A catalytic histidine, set among phosphate-binding arginines, marks this site on the phosphohistidine phosphatase SixA from Acidobacteriota. All structures and outcomes described here were computed, and none was measured experimentally.

Target sequence: MEIYLLRHGIAEDKAPSGRDADRRLTEEGREKLRRVLKRAHAAGVRPSLILSSPLTRAVETAEIAAKELGYEDSIVRVDCLLPDASPPGIWAELRAHRKEESILMAGHEPLFSATVAWMLGSTHGMVEFKKAGLVRIDFETLGSEPRGVLQWMLTPKLA

Starting sequence of the 90-residue minibinder: HRETIQERVAREEAESFREFLEKNGVSPAYFDLYLEELAKFEAENAETFAPYEVESDPDDEDEDDDYLYYLLSRFTRDFILEYIGIDLNQ

Co-folded model of the target and the binder:
Amino acid sequence: MEIYLLRHGIAEDKAPSGRDADRRLTEEGREKLRRVLKRAHAAGVRPSLILSSPLTRAVETAEIAAKELGYEDSIVRVDCLLPDASPPGIWAELRAHRKEESILMAGHEPLFSATVAWMLGSTHGMVEFKKAGLVRIDFETLGSEPRGVLQWMLTPKLA
Amino acid sequence: HRETIQERVAREEAESFREFLEKNGVSPAYFDLYLEELAKFEAENAETFAPYEVESDPDDEDEDDDYLYYLLSRFTRDFILEYIGIDLNQ
């Protein structure tokens, strides 16, 4: 199974509503996301399922990903992608979708750095996740403990 | 002493809470209680806030305060529900 972790793009400092959950992507954030995702599409990224944190900035990131990657199904919102969730929670969600060929997840720091480290079995190594950063990790099996292989990481600067 | 990231985001959130009190006709006396409860929340979660105890630089593109906004926004919502009785999730 191919797993993609996409950190949401640059968001406004304050939503018009005053609620953090409602903070939207900036136009700069959307442009950087489109650049990263067009590069990923050219490299053959074709998710069969897109999951998103329910926060507006993550949902908007997933919507841009769906458009750029040719994904036509619904984006599934899951609380296990909230910023303070846990890597085991993400793993349980992925195992519930084990029939999928490739899953893209839109989410946040600090969860995604912790999740990459956990999925690779690292005790000391960390990946710095930039906004609009995209990571691919491949798994042969979705067993009780993840043992993934990091394939690549893409940032807006490299795209 | 320049404002840390934690101090800046906390100040912005408190200003937003003061505006909420005014907009909803709620007693401004809740502002002092809010500041007391915020200080307790920060102290109870000191390890979580430690990365944000560095000097804020608004021009630094690498300054990453998204998680702090998320945490303080949730604290404020929970305060409003508990002490004022308004559920912002409805």

The binder met the target mainly through its third helix and the acidic loop preceding it. Each variant carried substitutions in the binder and was compared with the parent sequence, meaning the best design at that point.

## Variant 1: Ser73Met

Ser73, in helix 3, only grazed target Asp20. With methionine there, the design underperformed the parent sequence by a wide margin in silico and could not be placed reliably on the target. The longer, hydrophobic side chain may have fitted poorly against this polar surface.

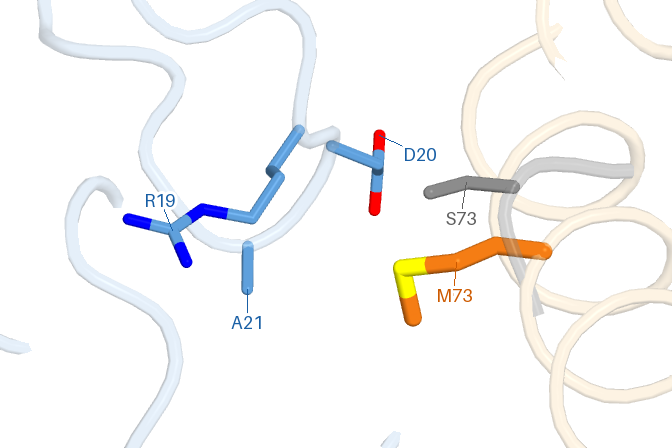
Ser73Met near target Arg19, Asp20 and Ala21, with the old side chain in gray, the new one in orange and target residues in blue. Only one of the repeated predictions is pictured each time, with dashes for its possible hydrogen bonds; the text goes by what most predictions agree on, which may be fewer bonds.

## Variant 2: Asp66Tyr/Tyr69Phe

In helix 3, Asp66 formed salt bridges with target Arg7, Arg23 and Lys131 and a hydrogen bond to target His8, while Tyr69 brushed target Asp13, Asp20 and Arg23. The pair of substitutions underperformed severely in silico. No dependable binding mode emerged, and this variant alone could not apportion the loss.

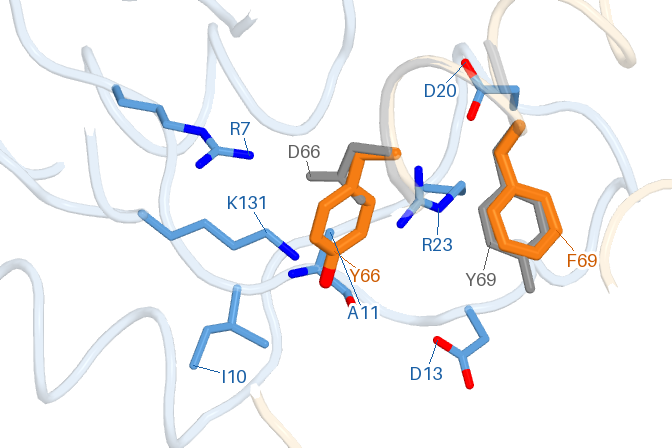
Asp66Tyr/Tyr69Phe overlaid on the parent pose, near target Arg7, Asp13, Asp20, Arg23 and Lys131.

## Variant 3: Asp66Tyr

Here only Asp66, the partner of target Arg7, His8, Arg23 and Lys131, was replaced. The variant greatly underperformed in silico and its placement was uncertain, so this substitution sufficed to disrupt the modelled complex. A carboxylate probably stood in for phosphate in this basic pocket, as a bulky, neutral ring could not.

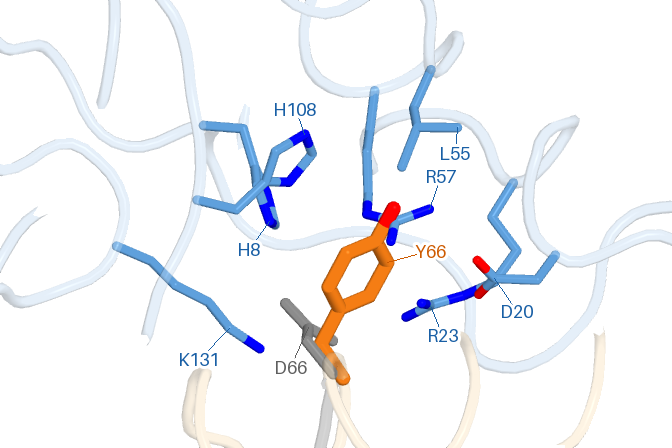
Asp66Tyr overlaid on the parent pose, near target His8, Arg23, Arg57 and Lys131.

## Variant 4: Asp64Ser/Arg74Val

Loop residue Asp64 formed a salt bridge with target Arg7, as Arg74 in helix 3 did with target Asp84. In silico, the variant heavily underperformed the parent sequence, yielding no trustworthy complex. Lost charge pairing was a plausible cause, although neither substitution was tested alone.

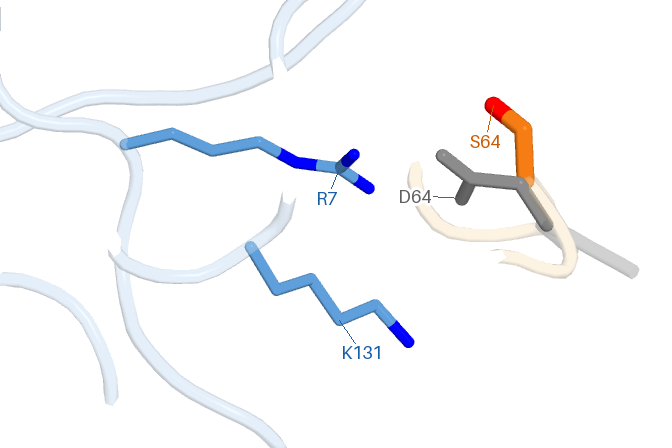
Asp64Ser beside target Arg7 and Lys131.

## Variant 5: Ser73Pro

Proline replaced Ser73, which lay in faint contact with target Asp20. The result was a large underperformance in silico, with the binder's position unresolved. Proline lacks a backbone amide hydrogen and may have distorted helix 3.

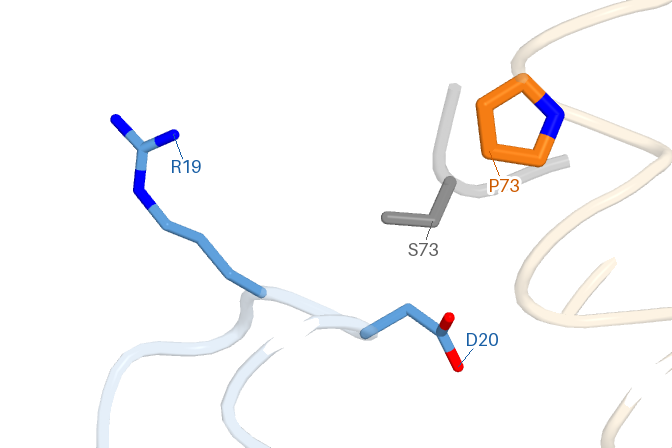
Ser73Pro beside target Arg19 and Asp20.

## Variant 6: Tyr69Arg

Tyr69 made only glancing contact with target Asp13, Asp20 and Arg23. Arginine at this position outperformed it in silico and was carried forward. Arg69 lay against target Asp13, forming a salt bridge with its side chain and a hydrogen bond to its backbone. These gains apparently outweighed the nearby like charge of target Arg23.

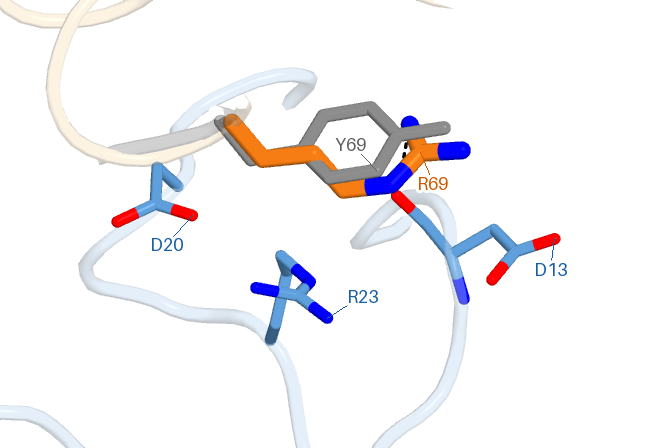
Tyr69Arg among target Asp13, Asp20 and Arg23.

## Variant 7: Asp64Leu/Arg69Tyr

Asp64 paired with target Arg7, and Arg69 with target Asp13. Replacing both gave a design that underperformed sharply in silico and had no reliable orientation. Because Tyr69 had been compatible with the starting interface, the collapse pointed to Asp64Leu, which put a hydrophobic group opposite a positive charge.

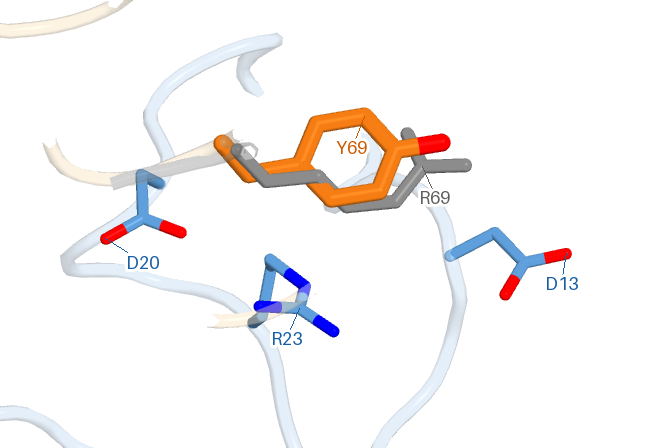
Arg69Tyr among target Asp13, Asp20 and Arg23.

## Variant 8: Tyr67His

Tyr67, in helix 3, rested against target Pro83, Asp84 and Pro110. The histidine variant underperformed the parent sequence in silico. His67 retained only the contact with target Pro110, suggesting that the smaller, more polar ring could not span the patch.

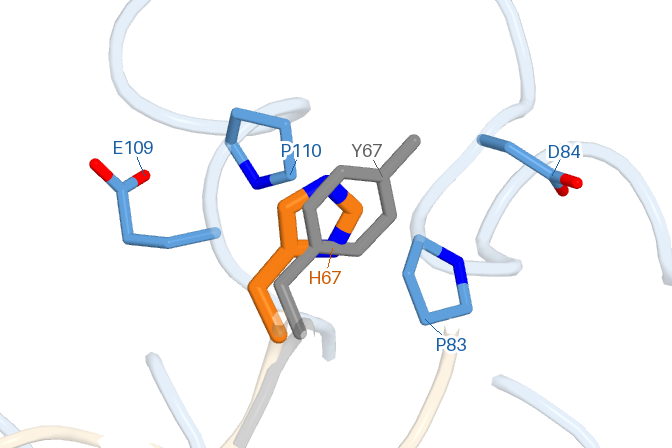
Tyr67His near target Pro83, Asp84, Glu109 and Pro110.

## Variant 9: Tyr70His

One helical turn along, Tyr70 covered target Leu55, Pro83 and Asp84 and hydrogen-bonded to that aspartate. Histidine here underperformed by a large margin in silico. His70 still touched target Pro83 but exchanged the other partners for packing and a hydrogen bond with target Asp20. Binder Asp66 also lost target Arg7 and Lys131 while gaining His8 and Arg57. The tyrosine's broader hydrophobic face probably helped seat the helix.

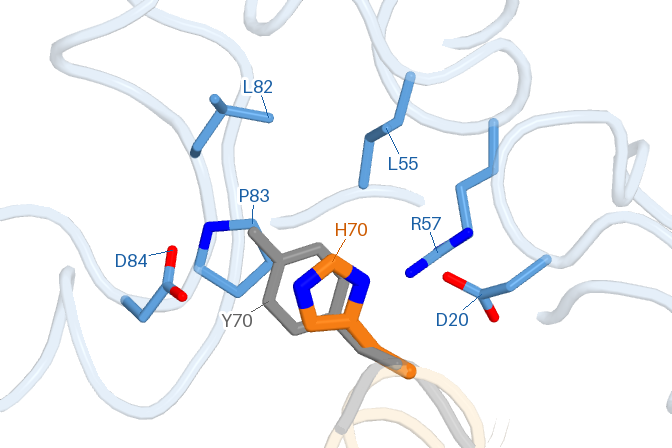
Tyr70His near target Asp20, Leu55, Pro83 and Asp84.

## Variant 10: Asp66Gln/Leu88Tyr

Asp66 bridged to target Arg7, Arg23 and Lys131, whereas Leu88, in the C-terminal loop, scarcely reached target Arg19. This variant strongly underperformed in silico and gave no credible docked arrangement. That was consistent with a need for negative charge at binder position 66, though Leu88Tyr may have contributed.

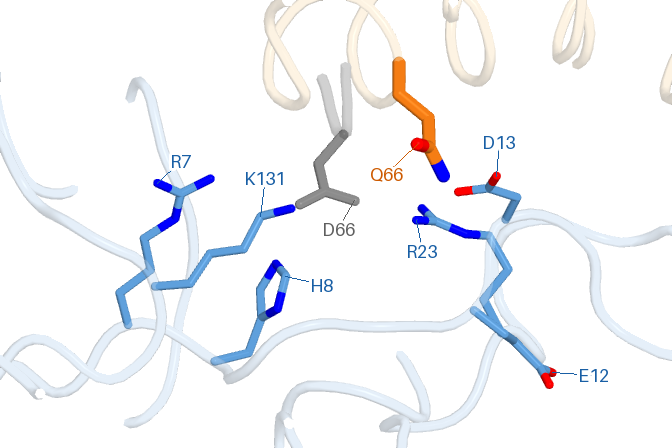
Asp66Gln overlaid on the parent pose, near target Arg7, His8, Arg23 and Lys131.

## Variant 11: Ser16Thr/Arg77Glu

Ser16, in helix 1, skimmed target Lys14 and Gly18, and Arg77, in helix 3, had no persistent target partner. Together the substitutions greatly outperformed the parent sequence in silico, and both were retained. Thr16 hydrogen-bonded to target Lys14 and sat against Gly18. Glu77 formed a salt bridge with target Arg19, which also gained hydrogen bonds with binder Asn89 and the backbone of binder Leu88. Charge complementarity and closer packing may both have helped, but their effects were not separated.

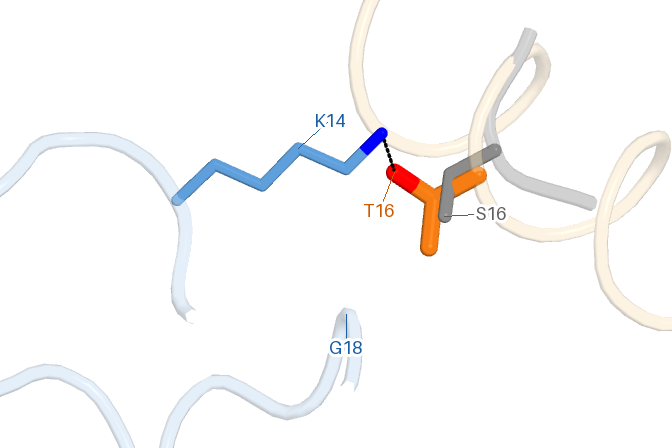
Ser16Thr beside target Lys14 and Gly18.

## Variant 12: Ser73Asn

Ser73 now rested on target Asp20. The asparagine variant outperformed in silico and became the parent sequence. Asn73 hydrogen-bonded to the backbone of target Gly18 and Asp20 and lay against Arg19 and Asp20, while binder Asp66 traded target Arg7 and Lys131 for Arg57. A compact amide seemed to suit this exposed backbone, which the side chains of methionine and proline, tested in an earlier background, could not engage in the same way.

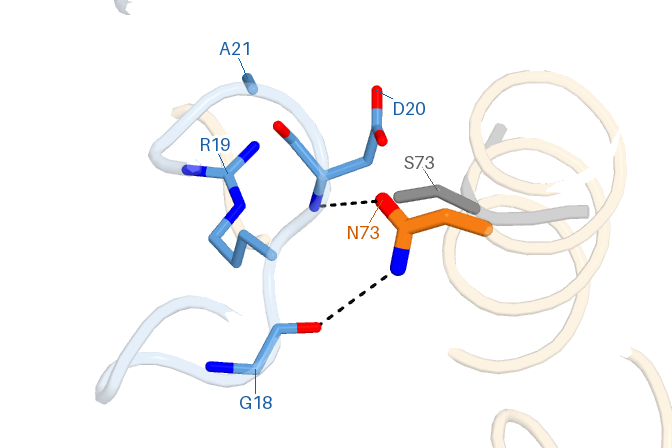
Ser73Asn along target Gly18, Arg19, Asp20 and Ala21.

## Variant 13: Val26Leu/Arg74Lys

Loop residue Val26 made no lasting target contact, and Arg74 paired with target Asp84. The variant roughly matched the parent sequence in silico and was not adopted. Lys74 kept the salt bridge and Leu26 stayed unengaged, although binder Asn73 lost its hydrogen bond to target Gly18.

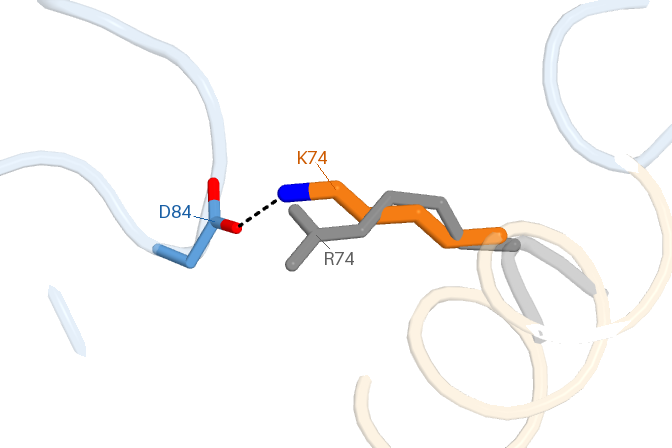
Arg74Lys opposite target Asp84.

## Variant 14: Val26Leu

Val26, lacking a regular target partner, was next replaced alone. Performance in silico was essentially unchanged, and the parent sequence stood. Leu26 gained no contact, and the bond from binder Asn73 to target Gly18 was again absent, suggesting that it contributed little by itself.

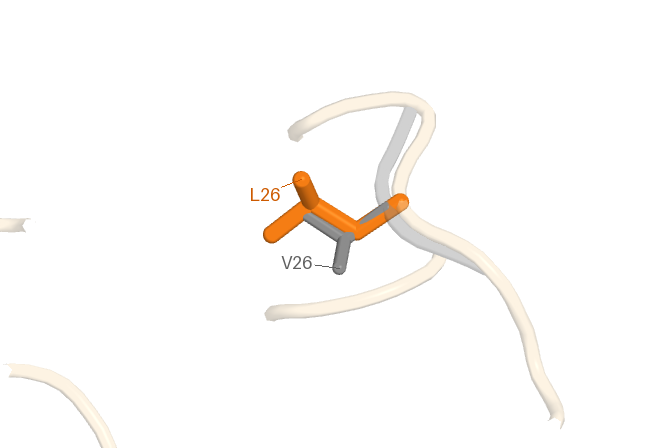
Val26Leu, with no target residue near enough to be drawn.

## Variant 15: Leu88Glu

Leu88 hydrogen-bonded through its backbone to target Arg19. With glutamate in its place, the design underperformed in silico. Glu88 held no stable contact, despite a charge complementary to that arginine, and binder Asn73 lost its bond to target Gly18. Leucine may have helped position the terminal loop.

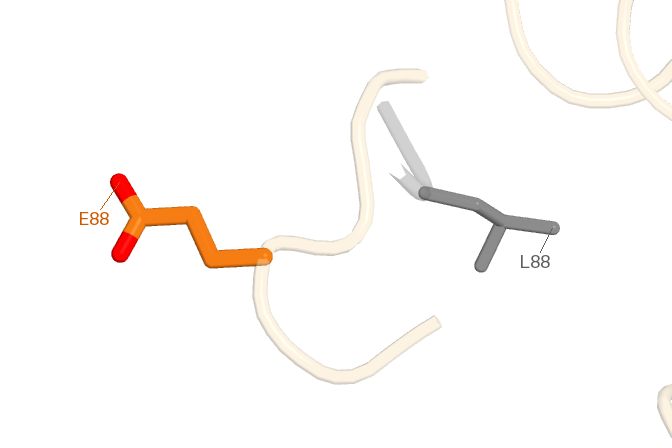
Leu88Glu, with the parent binder overlaid on the new pose and no target residue near enough to be drawn.

## Variant 16: Arg74Lys

Arg74, the salt-bridge partner of target Asp84, became lysine without any accompanying substitution. The variant was about level with the parent sequence in silico, and arginine was kept. The bridge persisted, implying that positive charge mattered more than the group supplying it.

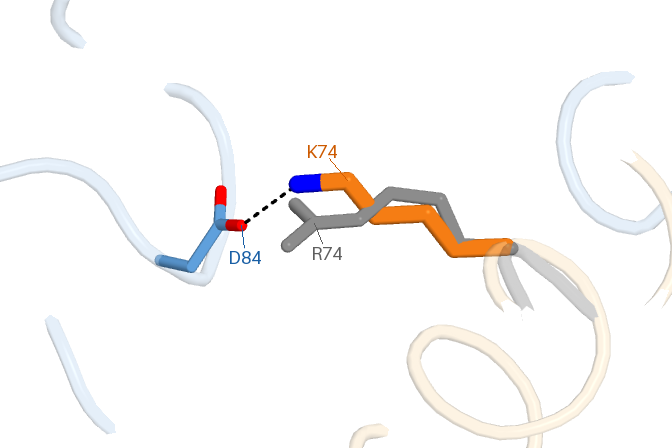
Arg74Lys beside target Asp84.

## Variant 17: Glu19Tyr/Tyr67Leu

Binder Glu19, in helix 1, formed a salt bridge with target Lys14, and Tyr67 lay across target Pro83, Asp84 and Pro110. In silico, the combination underperformed drastically. Leu67 kept the same partners, but Tyr19 made no consistent contact. Binder Thr16 lost its packing against target Lys14, and binder Asp64 its bridge to target Arg7. New contacts from binder Glu61 to target Ile10, Lys32 and Lys131 apparently did not compensate. The lost salt bridges offered an explanation, but neither substitution was isolated.

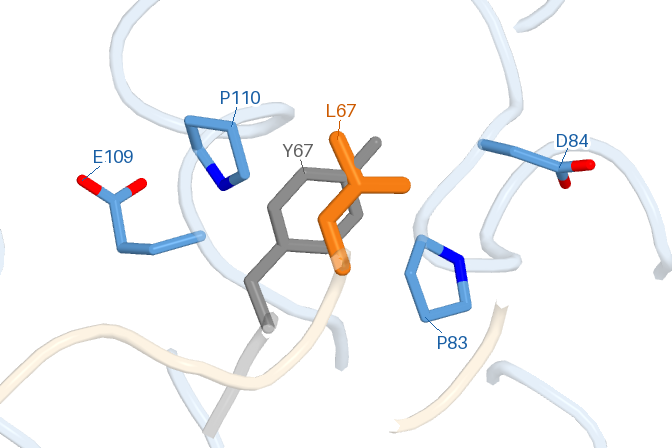
Tyr67Leu near target Pro83, Asp84, Glu109 and Pro110.

## Final design and interface preferences

The best design overall was variant 12, which carried Ser16Thr/Tyr69Arg/Ser73Asn/Arg77Glu. It far outperformed the starting design in silico, and its interface was predicted with confidence.

Final sequence: HRETIQERVAREEAETFREFLEKNGVSPAYFDLYLEELAKFEAENAETFAPYEVESDPDDEDEDDDYLRYLLNRFTEDFILEYIGIDLNQ

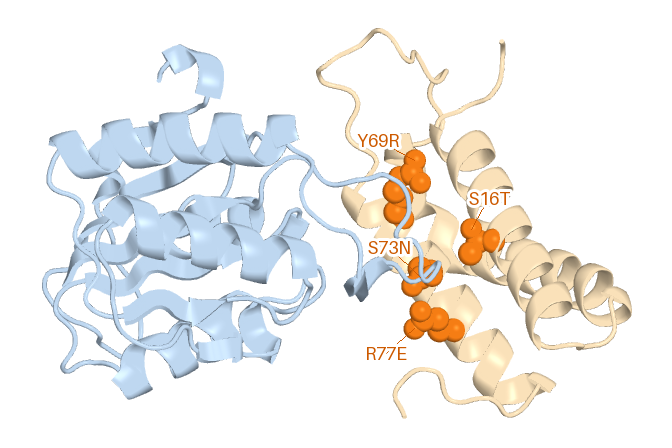
The final complex, with the target in pale blue, the binder in pale orange and side chains that differ from the start as orange spheres.

The predictions favored an acidic binder segment facing the basic pocket, with Asp66 against target His8, Arg23 and Arg57, Asp64 against target Arg7, and Asp62 against target Lys130. Beside it, they favored tyrosines at binder positions 67 and 70 over the target patch of Leu55, Pro83, Asp84 and Pro110.

Around this core, the preferred binder offered arginine at 69 for target Asp13, arginine or lysine at 74 for target Asp84, and asparagine at 73 for the target backbone near Asp20. Binder Thr16 and Glu77, favored as a pair, engaged target Lys14 and Arg19, supported by binder Glu19 and Leu88, respectively.

The predictions disfavored variants that removed the charge at binder position 64 or 66, as well as histidine at 67 or 70, methionine or proline at 73, and glutamate at 88.